Interviewer: The target is a bacterial DUF86 domain-containing protein: MNSGDLQRIMHILTYCRDIESFIKRFGMDYQAFIMDRAYFNAVSMCILQIGELANGLSVEFREETKEQMQWDLIRGMRNWLAHAYTEMDENVIWETATNSIPVLLHFCKKVIAQVTNDKGL

The starting minibinder is: SRRPLTPQEQMSLRYYRLFLSRYRETKEALRRDPSEASRRKHESAERFLREAIEYIRAVNPELAEEAAREAARV

Here is the predicted structure of the unmutated complex.
């Protein structure tokens, strides 16, 4: 994993934690999510940024980690999310925020922990 | 093994279930109101459902075959 990949993983983790924070702040409640444009926009922006960062990960890193993370799906979510945001389809964004993001967060933590151990950092 | 599913399988299956539900809903909406807006939503739902099945196939071809058969019955 090169330093650019590590930097992107660290940024992805930050956005995942931001989404977690927004869910705690606004509520783990779908009705609250669809009724509050600030909630919807804050989560949507984080997810779109995650998609851009995932798109920038090296081919080597994505291939090396493909058994732990389906990067094709994460990258493909960008198209689903752009369409969902344009059509105000809160379901796709909510599914991603509440189910996919926790898996990605856990994965990012493990990657960073492994790099820290391997390099003695 | 039938269970437990891997995190990748669970993730792709959850999107499949979401898009299958939307495919059903938009199909019914289109029947009630055959407008351009209803048509666009149904076509998008169909396209996204097909994509979700292919993401399942990338991690579990047998599960994707089951999903495809279920979707064909809707």
């Amino acid at each position: 994993m090169n330093s650019g990949d590590l930097q992107r993983i660290m940024h992805i983790l930050t956005y995942c934690r931001d989404i977690e924070s927004f869910i705690k702040r606004f509520g783990m409640d779908y009705q609250a999510f669809i009724m509050d444009r600030a909630y919807f926009n804050a989560v949507s922006m984080c997810i779109l940024q995650i998609g851009e960062l995932a798109n920038g990960l090296s081919v080597e890193f994505r291939e090396e980690t493909k058994e732990q993370m389906q990067w094709d799906l994460i990258r493909g979510m960008r198209n689903w999310l752009a369409h969902a945001y344009t059509e105000m389809d809160e379901n796709v964004i909510w599914e991603t925020a509440t189910n996919s993001i926790p898996v990605l967060l856990h994965f990012c933590k493990k990657v960073i922990a492994q790099v820290t151990n391997d390099k003695g950092l | 093994s039938r269970r437990p599913l891997t995190p990748q399988e669970q993730m792709s299956l959850r999107y499949y279930r979401l898009f299958l539900s939307r495919y059903r809903e938009t199909k019914e909406a289109l029947r009630r109101d055959p407008s351009e807006a209803s048509r666009r939503k149904h076509e998008s739902a169909e396209r996204f459902l097909r994509e979700a099945i292919e993401y399942i196939r990338a991690v579990n071809p047998e599960l994707a075959e089951e999903a495809a058969r279920e979707a064909a019955r809707v």

Designer: All structures and mutation effects here come from computational prediction, not measurement.

Interviewer: The binder with F19->Y and E51->D binds about as well as its parent. True or false?

Designer: False; it is predicted to bind worse. Y19 still rests against target W80 and V92, but D51 loses the hydrogen bond and packing with W80, perhaps because aspartate is too short.

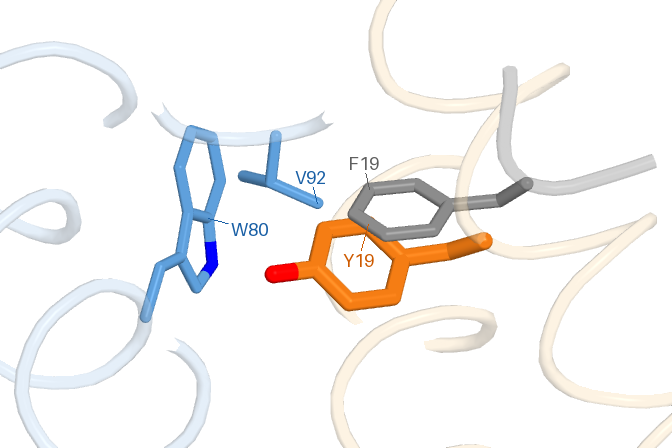
F19->Y beside target W80 and V92, with the old side chain gray, the new one orange and target residues blue. These views use one predicted model apiece and draw its polar contacts as dashes; the description keeps to bonds found in a majority of the models.

Interviewer: Y15->R with Y55->S: good idea or bad?

Designer: Bad; predicted binding drops sharply. The parent's tyrosines both lie against target L73 and W80, and Y15 hydrogen-bonds to target T96 and S100. The variant cannot be placed reliably, plausibly for want of those rings.

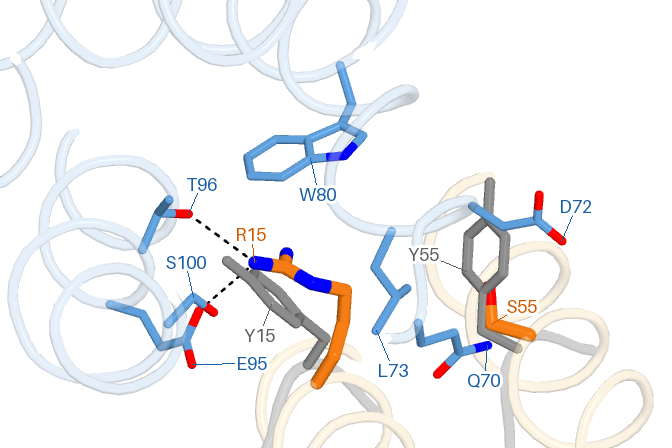
Y15->R and Y55->S with target L73, W80, T96 and S100.

Interviewer: Do E51->A and Y55->S weaken or strengthen the grip?

Designer: They weaken the modelled grip greatly. S55 keeps its backbone hydrogen bond to target Q70 and still touches L73, but both positions let go of target W80, a likely cost.

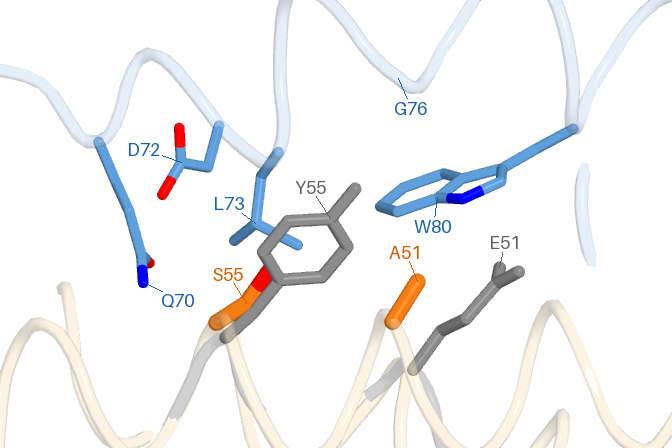
E51->A and Y55->S with target Q70, D72, L73 and W80.

Interviewer: S12->H with A52->S leaves binding about equal. True or false?

Designer: False; computed binding is worse. H12 packs more against target Q70 and L73, and S52 against W80, but binder Q8, Y55 and V59 lose contacts. The added bulk may displace them.

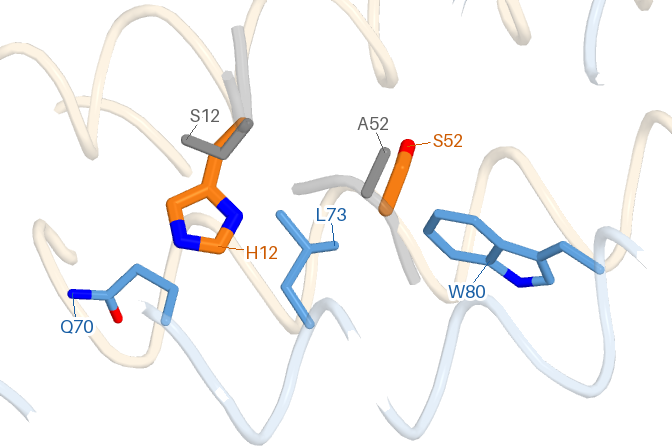
S12->H and A52->S with target Q70, L73 and W80.

Interviewer: Is R22->Y with F48->M a good idea?

Designer: No, expected binding falls steeply. The mutations remove a salt bridge to target D89 and a ring against target W80 and H83. The new arrangement is too uncertain to interpret.

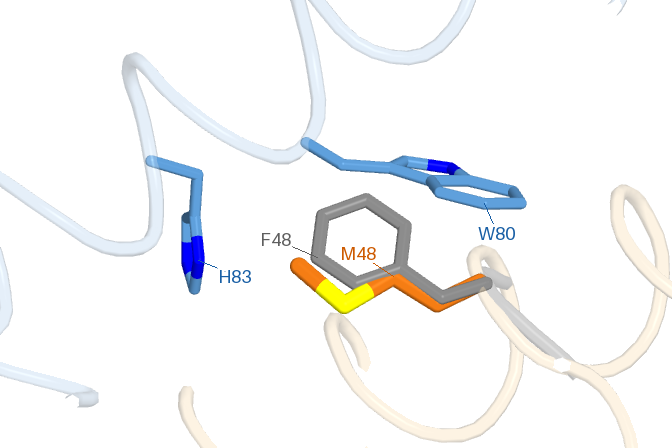
F48->M near target W80 and H83, with the variant laid onto the parent's pose.

Interviewer: Does F48->M paired with R40->H loosen or tighten the hold?

Designer: Neither; the predicted hold is essentially unchanged, and the parent stays. H40 gives up the salt bridge to target E87, while M48 keeps target H83 but loses W80. That tolerance casts suspicion on R22->Y in the previous variant.

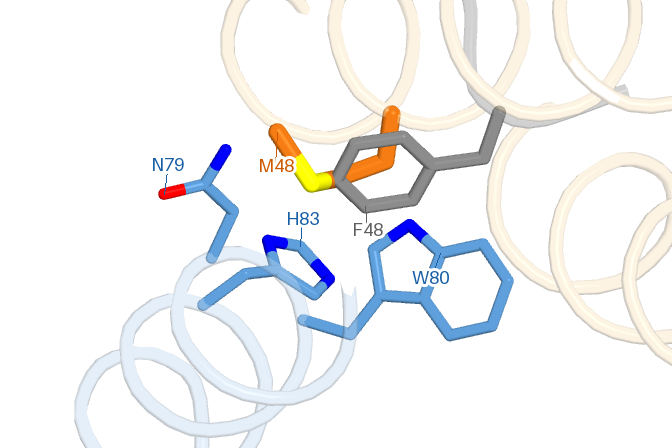
F48->M with target N79, W80 and H83.

Interviewer: The M11->I and S12->E variant matches the parent. True or false?

Designer: False; it is predicted to bind far worse, with no dependable placement. Binder M11 normally sits among target L73, S100 and V103. Branching there, or a new charge near L73, might fit poorly.

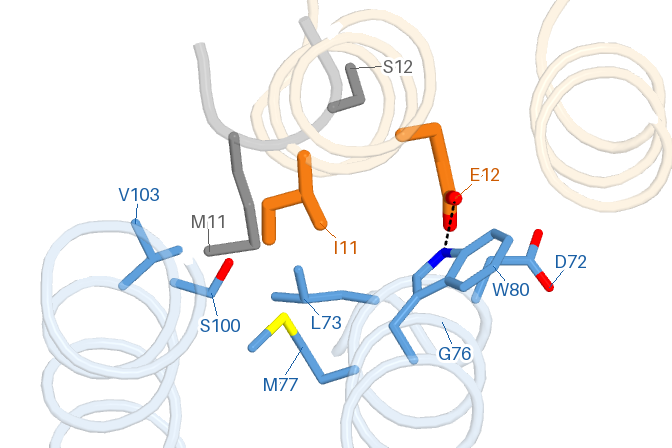
M11->I and S12->E with target D72, L73, S100 and V103.

Interviewer: R14->V and V59->F: good or bad for binding?

Designer: Bad; modelled binding drops. F59 touches target Q70 as valine does, but V14 loses the salt bridge to target E95 and the hydrogen bond to N99, which may explain it.

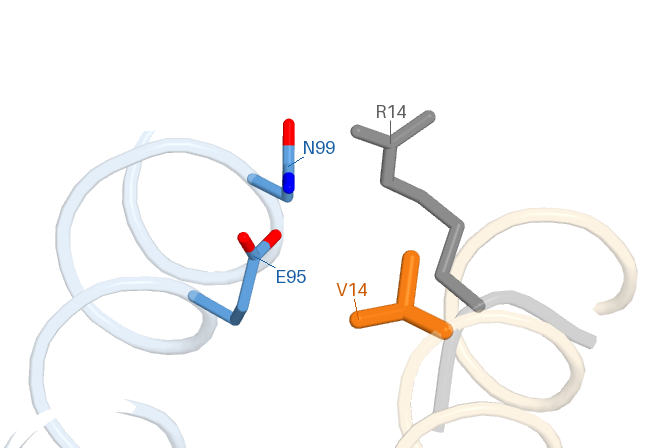
R14->V with target E95 and N99.

Interviewer: What do Q8->N and S44->Y do to the grip?

Designer: They strengthen it in the prediction, and this becomes the parent. The shorter N8 hydrogen-bonds to the target backbone at K66 and Q70 instead of K66 and E67. Y44 swaps a hydrogen bond to target H83 for packing. Either could help, and the gain comes despite binder R14 losing its salt bridge.

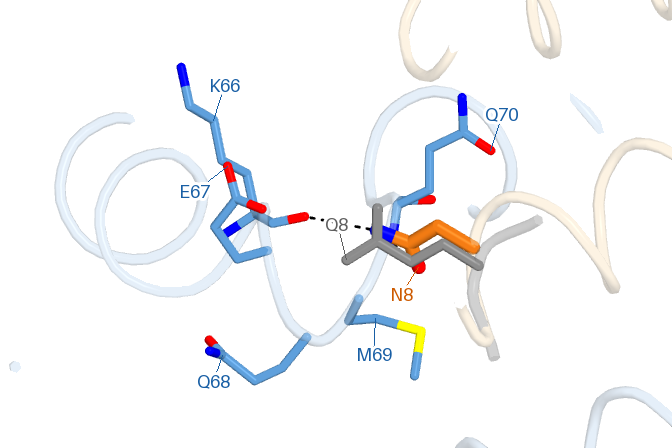
Q8->N beside target K66 through Q70.

Interviewer: M11->Q with F19->D makes little difference. True or false?

Designer: False; expected binding is much worse, and the binder's position is unresolved. Polar groups replace greasy ones facing target L73, V103, W80 and V92, where burying them is probably costly.

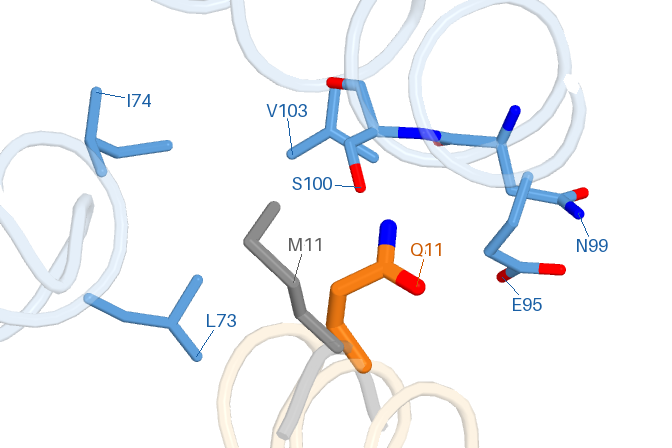
M11->Q near target L73, S100 and V103, with the variant laid onto the parent's pose.

Interviewer: P7->Q plus I56->V: good idea or bad?

Designer: Good; predicted affinity rises, and both carry forward. Q7 reaches target V103, whereas proline makes no lasting contact. Neither residue at binder position 56 steadily touches the target, so contacts cannot explain any contribution there.

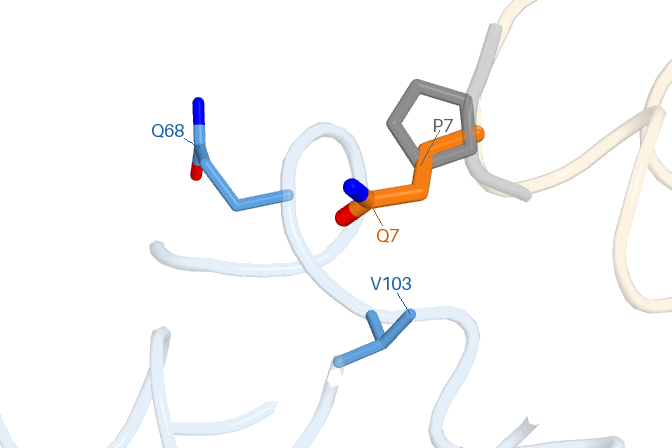
P7->Q with target Q68 and V103.

Interviewer: Do N8->E and Y15->F strengthen or weaken the hold?

Designer: They weaken the computed hold severely, leaving no trustworthy arrangement. F15 lacks the hydroxyl that bonds to target T96 and S100, and E8 cannot donate side-chain hydrogen bonds to the target backbone. Either loss could matter.

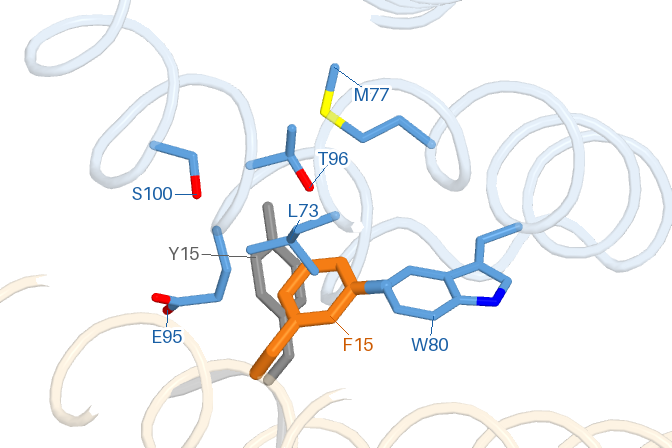
Y15->F with target L73, W80, T96 and S100.

Interviewer: With M11->R and Y15->M, binding stays level. True or false?

Designer: False; it is predicted to be far weaker. The new contacts are uncertain, but a charge beside target L73 and V103 and the loss of binder Y15's ring and hydroxyl both look unfavorable.

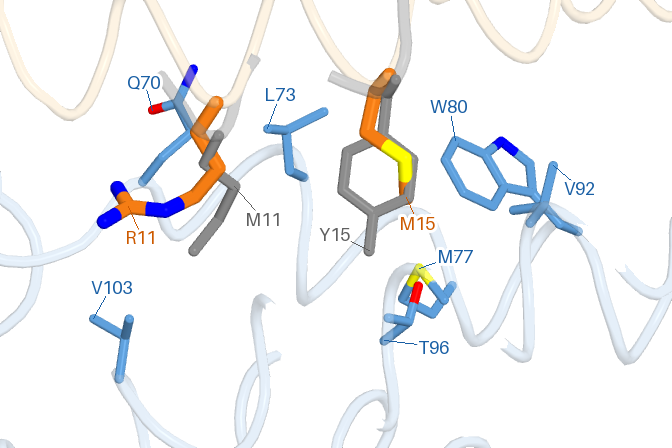
M11->R and Y15->M with target L73, W80, T96 and V103.

Interviewer: Is N8->Q with L18->W a good move?

Designer: No, modelled binding drops heavily and the binder shifts. W18 contacts target W80 and V92 instead of N91, V92 and E95, while Q8 has no steady partner. Since glutamine fits in the starting design, the bulky tryptophan is the likelier cause.

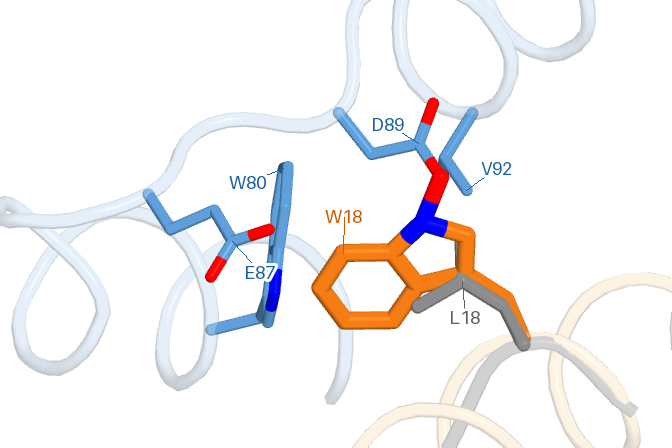
L18->W near target W80, E87, D89 and V92, with the parent laid onto the new pose.

Interviewer: Do S21->A and A52->G loosen or tighten the grip?

Designer: They tighten the predicted grip, giving a new parent. Neither new residue steadily touches the target, and G52 gives up contact with target W80. Binder S12 gains a hydrogen bond to target Q70, and binder Y15 gains target V92 and T96 while losing M77. Binder R22's salt bridge also goes. Less bulk may let the helices settle differently, but that is an inference.

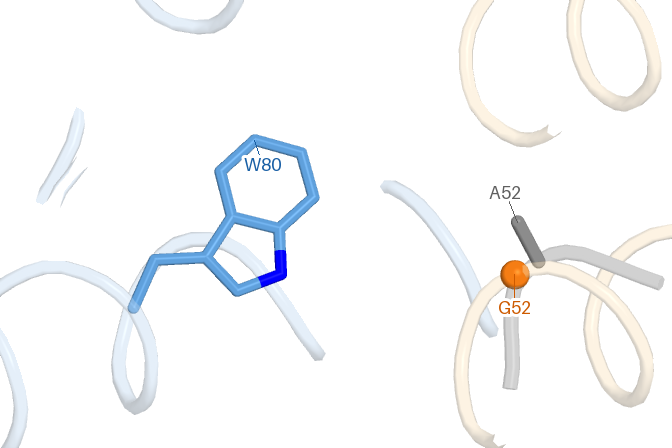
A52->G beside target W80.

Interviewer: M11->L with Y15->E binds about like that parent. True or false?

Designer: False; computed binding is far worse, without a credible placement. Leucine is a conservative change, but glutamate probably cannot replace a ring lying among target L73, W80 and V92, and target E95 may repel it.

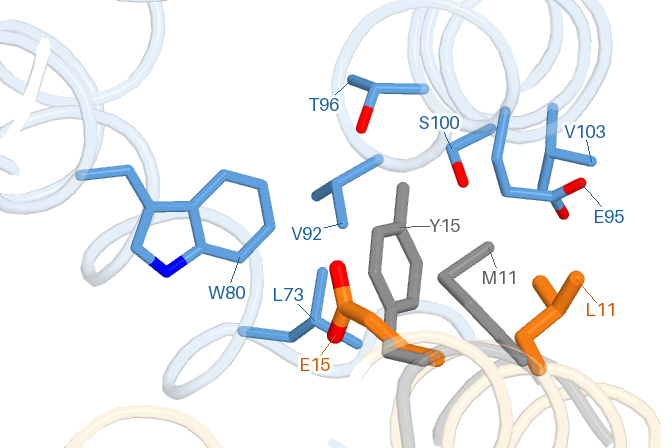
M11->L and Y15->E near target L73, W80, E95 and V103, with the variant laid onto the parent's pose.

Interviewer: M11->I and E51->T: good or bad?

Designer: Bad; expected affinity falls. I11 only grazes target L73 and S100 and loses V103, while T51 trades the hydrogen bond to target W80 for packing. Both branched side chains seem to lack reach.

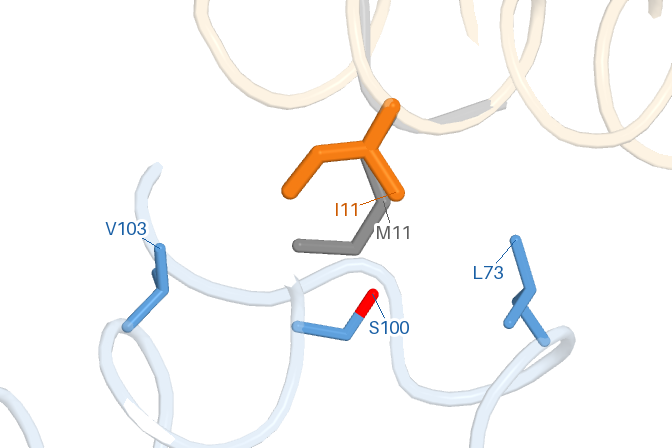
M11->I with target L73, S100 and V103.

Interviewer: Is the hold weaker or stronger with F48->D and Y55->L?

Designer: Much weaker, by prediction. D48 hydrogen-bonds to target H83 but abandons the packing against W80, A84 and M88. L55 keeps most contacts, though not the hydrogen bond to target W80. Losing aromatic cover around that tryptophan probably hurts.

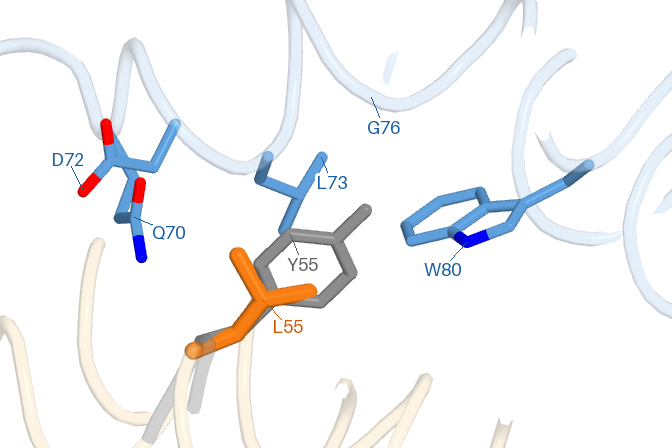
Y55->L with target Q70, D72, L73 and W80.

Interviewer: E51->K with Y55->F leaves affinity about the same. True or false?

Designer: False; modelled affinity is lower. F55 preserves the packing, but K51 makes no stable contact, and neither hydrogen-bonds to target W80. This suggests the tryptophan benefits from a polar partner too.

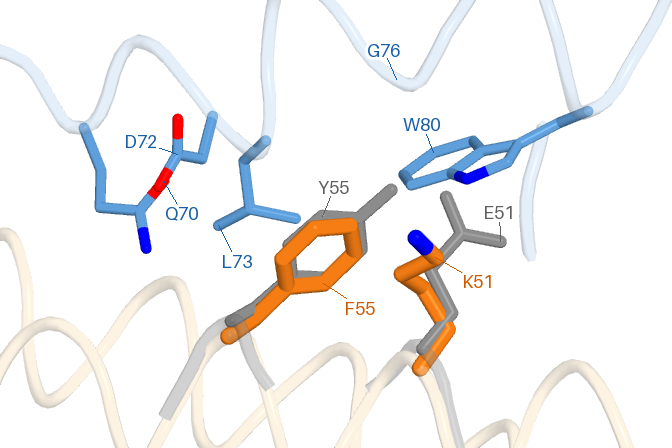
E51->K and Y55->F with target Q70, D72, L73 and W80.

Interviewer: Which design is best overall?

Designer: The one carrying P7->Q, Q8->N, S21->A, S44->Y, A52->G and I56->V. Its interface is confidently modelled, and it is predicted to bind far better than the start: SRRPLTQNEQMSLRYYRLFLARYRETKEALRRDPSEASRRKHEYAERFLREGIEYVRAVNPELAEEAAREAARV

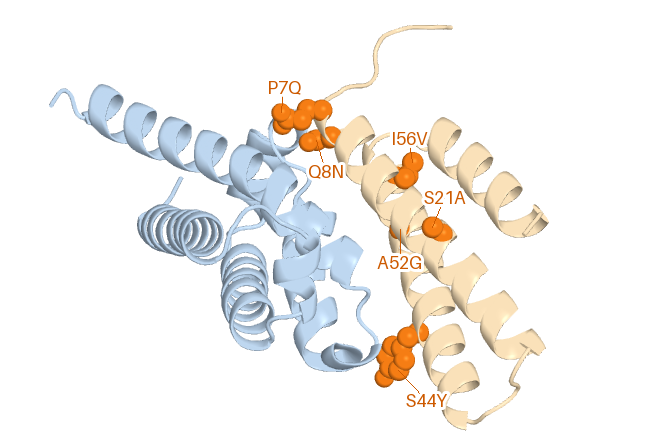
The final complex, with the target pale blue, the binder pale orange and side chains that differ from the start as orange spheres.

Interviewer: What does this target want from a binder?

Designer: The predictions favor a hydrophobic, largely aromatic center over target L73, W80, V92 and V103. On the binder's first helix, that means flexible M11, moderately sized L18, aromatic F19, and Y15 with its hydroxyl reaching target T96 and S100. On the second, F48 and Y55 cover target W80, while E51 and Y55 offer it hydrogen bonds.

Around that center, they favor binder amides Q7 and N8 against the target backbone, Y44 against target A84 and E87, and small residues at binder positions 12 and 52. Binder R14 and R40 pair with target E95 and E87, though individual salt bridges appear expendable.

They disfavor new charges at binder positions 11, 15, 19 and 48, extra bulk at 18, a shorter or positive side chain at 51, and losing the ring at 55. Because the mutations come in pairs, each single-position preference remains an inference.